Student: The target is an SRPBCC domain-containing protein from Methylobacterium.

Target sequence: MSKDPIISLAKIAKKIKVRDHYLACRLETKADDAYRAWRDPNSFLRWFVPPELSVVSYEHDDAMNKIVLENNLGDEIGYRLRYNRDKPNSIIQLSVGLYFDDQREGENEASFTVKFDELSELCDMLGEETKVTFVQLLIRHPTVSAWYSADGCGLHKQWTSAFERYVARAEAR

Starting minibinder: MTKEEKVEKALKAAVEAIEKALRDYFGVDLDNDEEGGEYPEPEEIVELSKEAYLEAVKIVKEEQ

Structure prediction before any mutation:
Amino acid sequence: MSKDPIISLAKIAKKIKVRDHYLACRLETKADDAYRAWRDPNSFLRWFVPPELSVVSYEHDDAMNKIVLENNLGDEIGYRLRYNRDKPNSIIQLSVGLYFDDQREGENEASFTVKFDELSELCDMLGEETKVTFVQLLIRHPTVSAWYSADGCGLHKQWTSAFERYVARAEAR
Amino acid sequence: MTKEEKVEKALKAAVEAIEKALRDYFGVDLDNDEEGGEYPEPEEIVELSKEAYLEAVKIVKEEQ
């Protein structure tokens, strides 16, 4: 299995005090498959959740996912993911909130923008016969302070690791 | 050059091109007031980055 490098611009964000954390990858798959891994509830859960955490509950519909996770000590953390924009095979925009015991939404909420571009020309340029999709994940915080807080508590590392699992799962097909 | 080597070279070039394109696009304005400064819309960033990636891949292919 060859390395499938992930493009990360966290260094740029830290250097220029932006509110963004950027990830991207090149997947040898169709845009439809890359997109479904985000929107199919079972697929999403499998790559988004860190393997060391247990899923306590997972409630989902077309507009929202609520995930409650638990570590080995019984501490719980909740995710509330609200889909604000969803154009199949093209773009997803969602709000990502962390909460305890179903507290107020919107506190420290980040936004994810996920863009999918099926690039047949890239395929041909590199001598590849398999469809290639360029997937970008832009994470934007409401403030620079929120960005640094998320980074300091390891949230960007966790989301980068989740994206790495997303890539690995797509490459295993 | 193997396929894997071509892909790795293209992705390395793409990282550099994307970083440069975003840095040039954001300029020095992003170092200003975070509360009063305008941030590019996410759609602008992802489109700029896609274009930089495609250009990097083209350059790597032409060096064959």

Tutor: All structures and outcomes here are computed predictions, not experimental measurements.

Student: How do the binder mutations Ile18Leu, Glu19Asp and Tyr53Trp look for binding?

Tutor: Poor; predicted binding deteriorates sharply. Leu18 keeps the target's Leu9 and Tyr22, but the shorter Asp19 loses Ile12. Trp53 retains target Phe134 while trading Leu119 and Leu122 for Cys25, and the binder shifts. The larger ring may fit badly, though any of the three could be responsible.

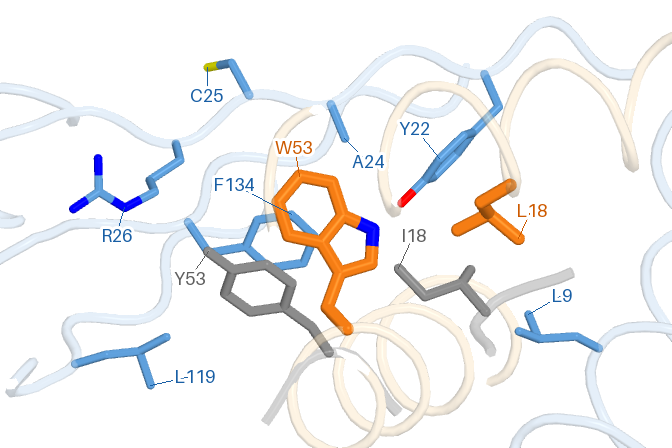
Tyr53Trp and Ile18Leu, with old side chains gray, new ones orange, and target residues including Tyr22 and Phe134 blue. Dashes in these pictures mark polar contacts in a single prediction; the description keeps to bonds found in a majority of the models.

Student: Would Glu41Trp, Glu43Leu and Ile45Leu disrupt binding?

Tutor: Yes, severely: no reliable bound arrangement is predicted. Glu41 only grazed target Arg140, and Ile45 rested against Leu138. Glu43 made a salt bridge to target Arg85 and a hydrogen bond to Gln93. Leucine can make neither, a plausible but unisolated cause.

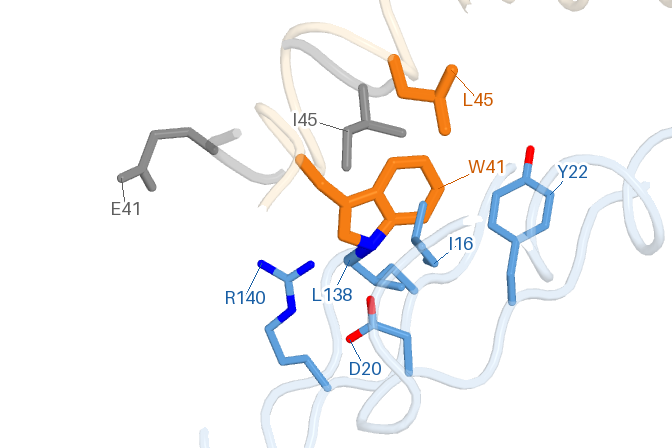
Glu41Trp and Ile45Leu near target Leu138 and Arg140.

Student: With Ala10Met and Tyr39Glu, would the complex be more or less stable?

Tutor: More stable in the prediction, so this becomes the parent sequence. Met10 reaches target Glu121, where alanine had no lasting contact. In the binder's loop, Glu39 exchanges tyrosine's contacts with target Val18, Arg19, Asp20 and Arg140 for a salt bridge to Arg19. The binder also shifts, so credit is uncertain.

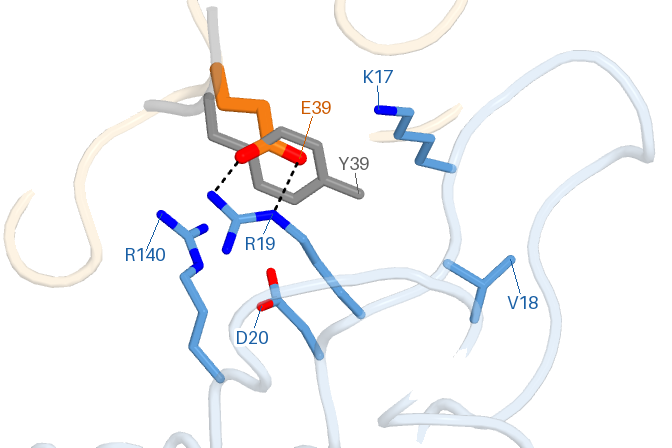
Tyr39Glu beside target Arg19, Asp20 and Arg140.

Student: How do Lys6Ile, Tyr25Leu and Ser49Gly look?

Tutor: Promising: predicted binding improves, and all three enter the parent sequence. In the first helix, Ile6 gives up lysine's contacts with target Cys123 and Asp124 for Leu126, a natural hydrophobic partner. Neither residue at 25 holds the target, and Gly49 only brushes target Tyr22, which serine lay against. Binder Glu47 gains a salt bridge to Lys115. Their contributions can't be separated.

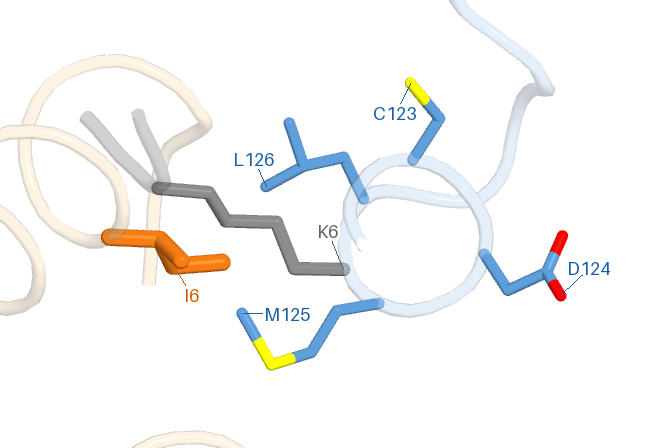
Lys6Ile near target Cys123, Asp124 and Leu126.

Student: Would Ile6Phe, Lys50Glu and Val60Met disrupt binding?

Tutor: Yes, predicted binding suffers greatly. Phe6 moves from target Leu126 to Cys123 and Met125, while position 60 stays unengaged. In the second helix, Lys50 paired with target Asp117; Glu50 pairs with Lys115 instead but sits beside Asp117's negative charge. That repulsion may contribute, as the binder shifts and its Glu47 loses Lys115.

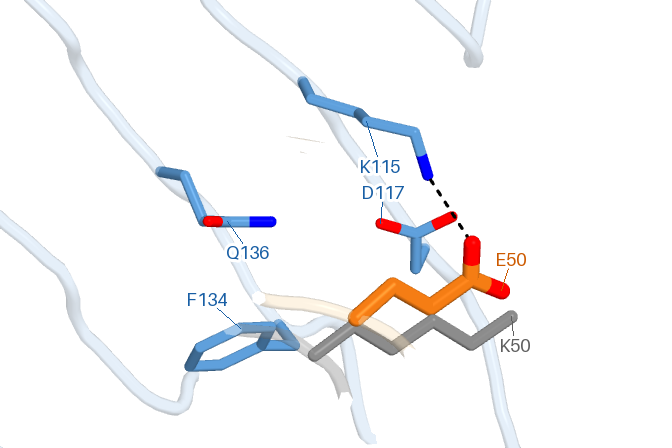
Lys50Glu near target Lys115 and Asp117.

Student: Would Val46Ala make the complex more or less stable?

Tutor: About equally stable by prediction, so the parent sequence stays. Alanine loses valine's packing against target Gln136 but still touches Lys115 and keeps the backbone hydrogen bond to Gln136, which needs no particular side chain.

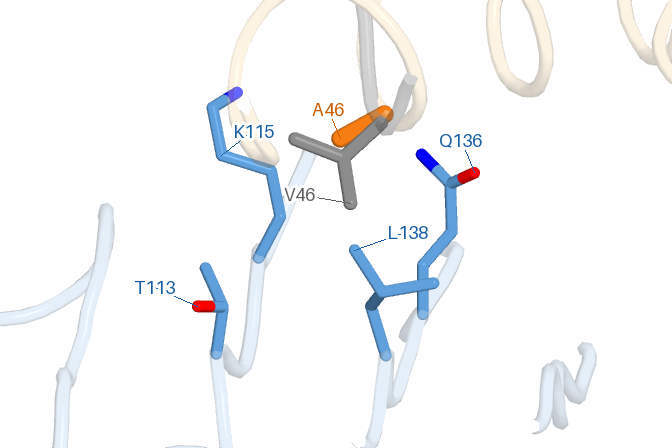
Val46Ala beside target Lys115 and Gln136.

Student: How does Glu41Lys look?

Tutor: Unremarkable, with predicted binding essentially unchanged, and it isn't kept. Either side chain only skims target Arg140, probably why reversing the charge matters little.

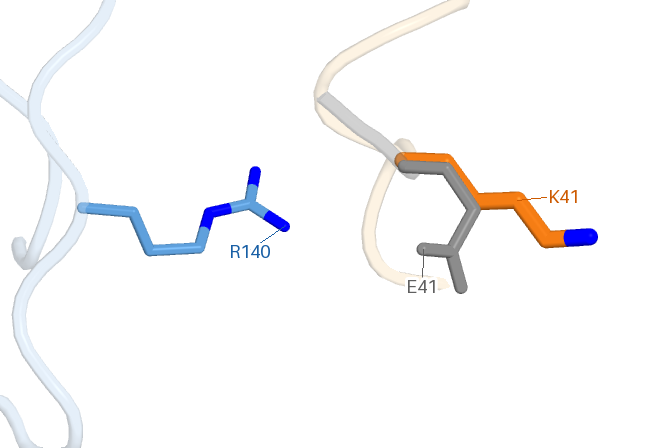
Glu41Lys near target Arg140.

Student: Would Glu19Arg, Glu39Tyr and Tyr53Trp disrupt binding?

Tutor: Yes, the predicted loss is large. Arg19 in the binder loses target Leu9, and Tyr39 swaps the salt bridge for contacts with target Val18, Asp20 and Arg140. Trp53 leaves target Leu119 for Arg26, and the binder shifts. Both steps with Trp53 fare badly, but both also alter position 19.

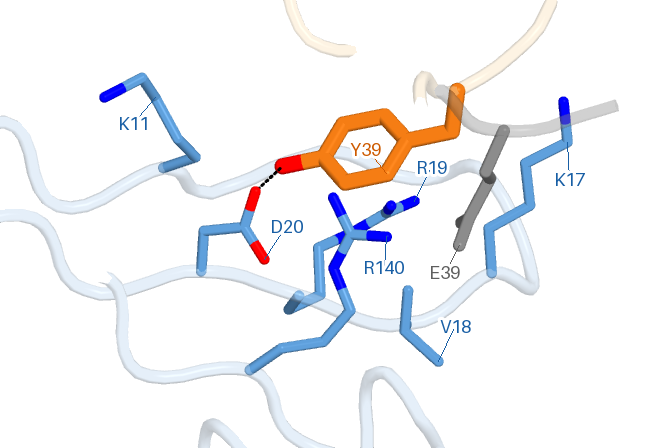
Glu39Tyr near target Val18, Arg19, Asp20 and Arg140.

Student: With Met10Ile, is the complex more or less stable?

Tutor: More stable, as modelled, and Ile10 joins the parent sequence. Methionine was touching target Leu122, whereas isoleucine has no persistent partner. Elsewhere, binder Leu11 gains Pro5 and Glu39 adds a salt bridge to Arg140. The benefit may be indirect; the local contacts don't explain it.

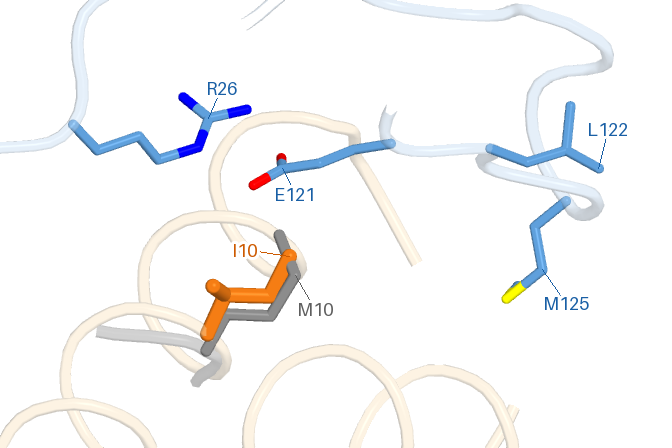
Met10Ile near target Arg26 and Leu122.

Student: How do Ile10Met and Pro40Phe look?

Tutor: Poor; predicted binding deteriorates. Met10 touches target Arg26, and Phe40 preserves proline's backbone hydrogen bond to Arg140, but binder Glu39 loses its bridge to that arginine. Undoing the previous step is the likelier cause.

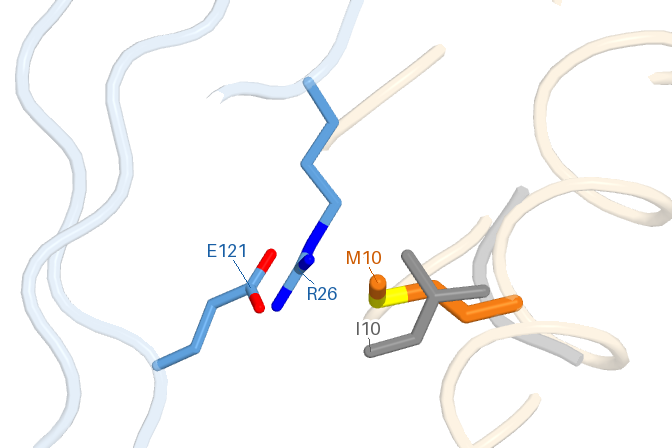
Ile10Met near target Arg26 and Glu121.

Student: Would Gly27Ser with Pro40Phe disrupt binding?

Tutor: No, predicted binding looks undisturbed, though neither is kept. Position 27 stays off the target, and Phe40 retains the backbone bond. Glu39 again loses target Arg140, so that bridge seems dispensable, and suspicion in the previous step falls further on Met10.

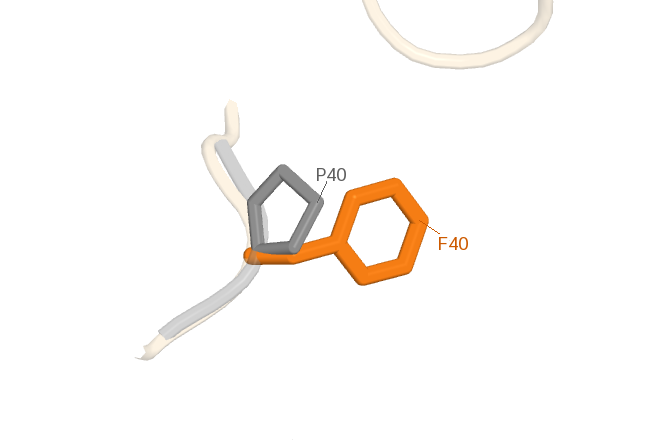
Pro40Phe, with no target residue close enough to be drawn.

Student: Would Ile10Met and Glu39Tyr leave the complex more or less stable?

Tutor: Less stable, the prediction says. Met10 again meets target Arg26, while binder Ile18 loses Phe134. Tyr39 replaces both salt bridges with packing along target Val18 to Asp20 and Arg140, plus a hydrogen bond to Arg19's backbone.

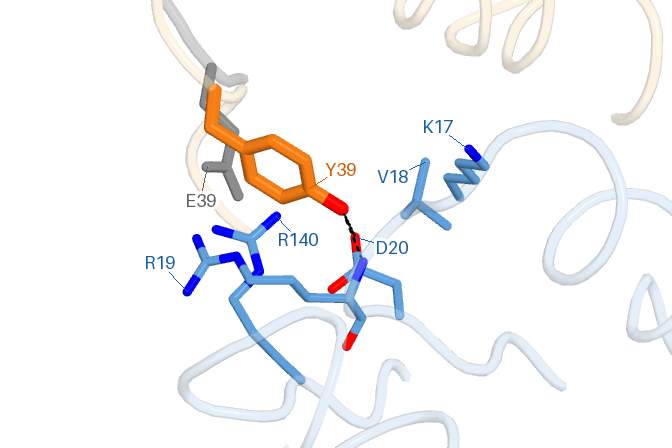
Glu39Tyr beside target Val18, Arg19, Asp20 and Arg140.

Student: How does Glu39Tyr look alongside Val46Ala?

Tutor: Unremarkable: predicted binding holds level, and the parent sequence stands. Ala46 keeps its backbone bond to target Gln136, and Tyr39 again lies against Arg19, Asp20 and Arg140. Since Ala46 alone was neutral, tyrosine's packing seems to compensate for glutamate's charge pairs, pointing again to Met10 as the liability.

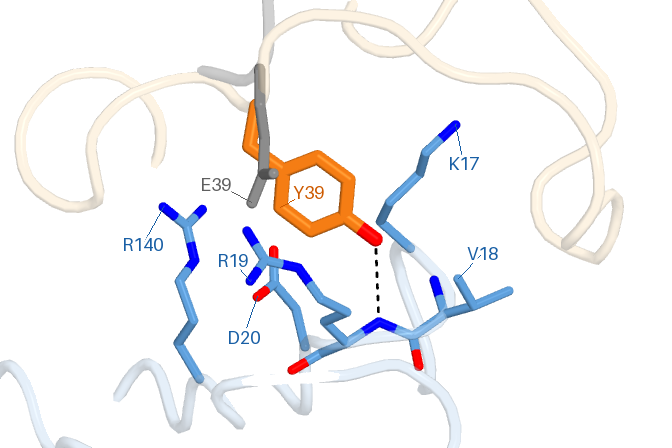
Glu39Tyr near target Lys17, Arg19, Asp20 and Arg140.

Student: Would Arg23Trp and Tyr53Thr disrupt binding?

Tutor: Yes, predicted binding falls steeply. Trp23 loses arginine's contact with target Ile12 and barely reaches Ile16. Thr53 keeps target Leu119 and Phe134 but loses Arg26. The binder shifts, and its Ile18 and Leu22 lose Phe134 and Tyr22. Threonine may be too small to replace the ring, although Trp23 could share the blame.

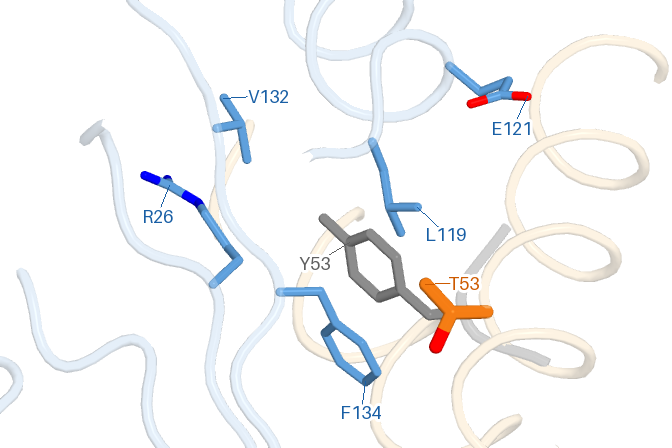
Tyr53Thr near target Arg26, Leu119 and Phe134.

Student: With Ile6Leu and Leu30Val, is the complex more or less stable?

Tutor: About equally stable in the model, so neither is adopted. Leu6 keeps target Met125 and adds Leu126, while the shorter Val30 loses Ile16. These could be minor or offsetting effects.

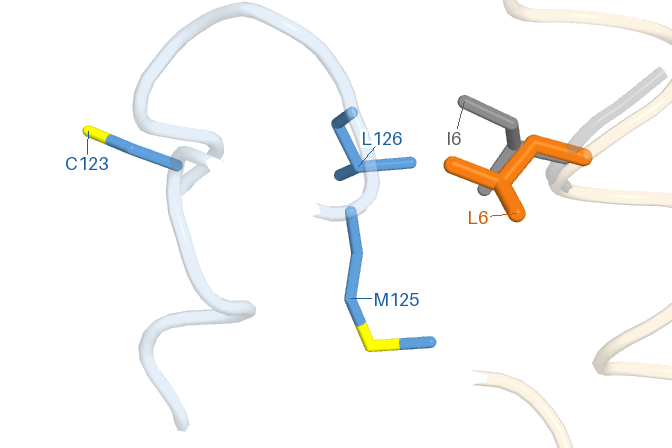
Ile6Leu beside target Met125 and Leu126.

Student: How do Phe26Leu and Ile45Val look?

Tutor: Unremarkable, with predicted binding much the same, and they aren't retained. Leu26 loosens phenylalanine's contact with target Ile16, and Val45 still meets Leu138. Smaller hydrophobic side chains seem tolerated here.

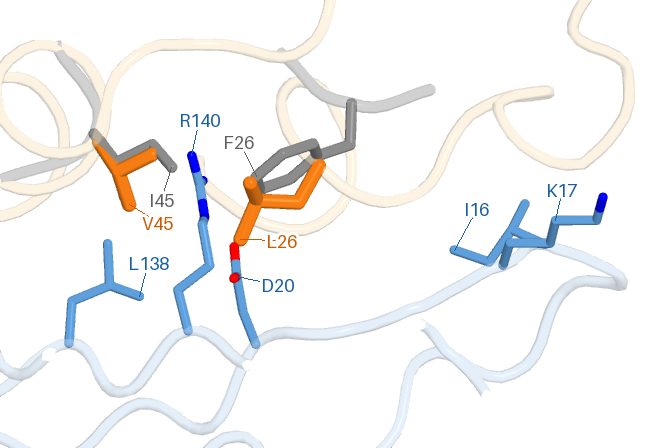
Phe26Leu and Ile45Val near target Ile16 and Leu138.

Student: Which design is best overall?

Tutor: The parent sequence reached with Met10Ile, predicted to bind far better than the start. It carries Lys6Ile, Ala10Ile, Tyr25Leu, Tyr39Glu and Ser49Gly.

Final sequence: MTKEEIVEKILKAAVEAIEKALRDLFGVDLDNDEEGGEEPEPEEIVELGKEAYLEAVKIVKEEQ

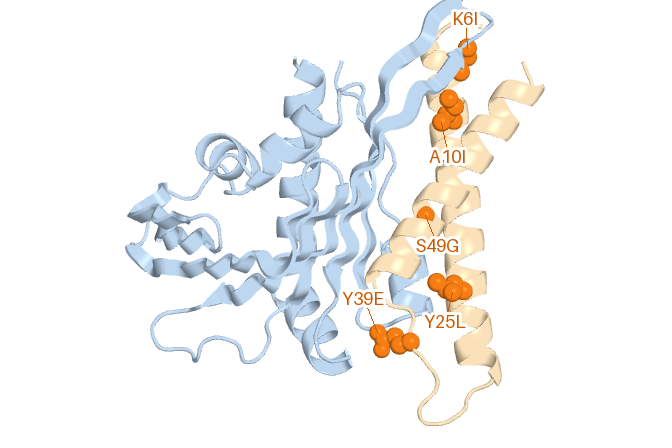
The final complex, with the target pale blue, the binder pale orange and side chains differing from the start as orange spheres.

Student: What does this target want from a binder?

Tutor: The predictions favor hydrophobic packing supported by matched charges. Binder Ile18 and Leu22 cover target Tyr22, Phe134 and Leu9, while Tyr53 lies against Arg26, Leu119 and Phe134. Position 6 suits isoleucine or leucine near target Met125, and position 10 favors isoleucine over methionine. An acid at 43 complements target Arg85, and a base at 50 complements Asp117. Positions 40 and 46 supply backbone hydrogen bonds and tolerate other side chains. Position 39 accepts glutamate or tyrosine, and 26, 30 and 45 tolerate smaller hydrophobic residues.

The predictions argue against tryptophan or threonine at 53, leucine at 43, glutamate at 50, and replacing Glu19 or Arg23, which touch the target's Leu9 and Ile12 patch. Those mutations all came in combinations, so each warning is an inference.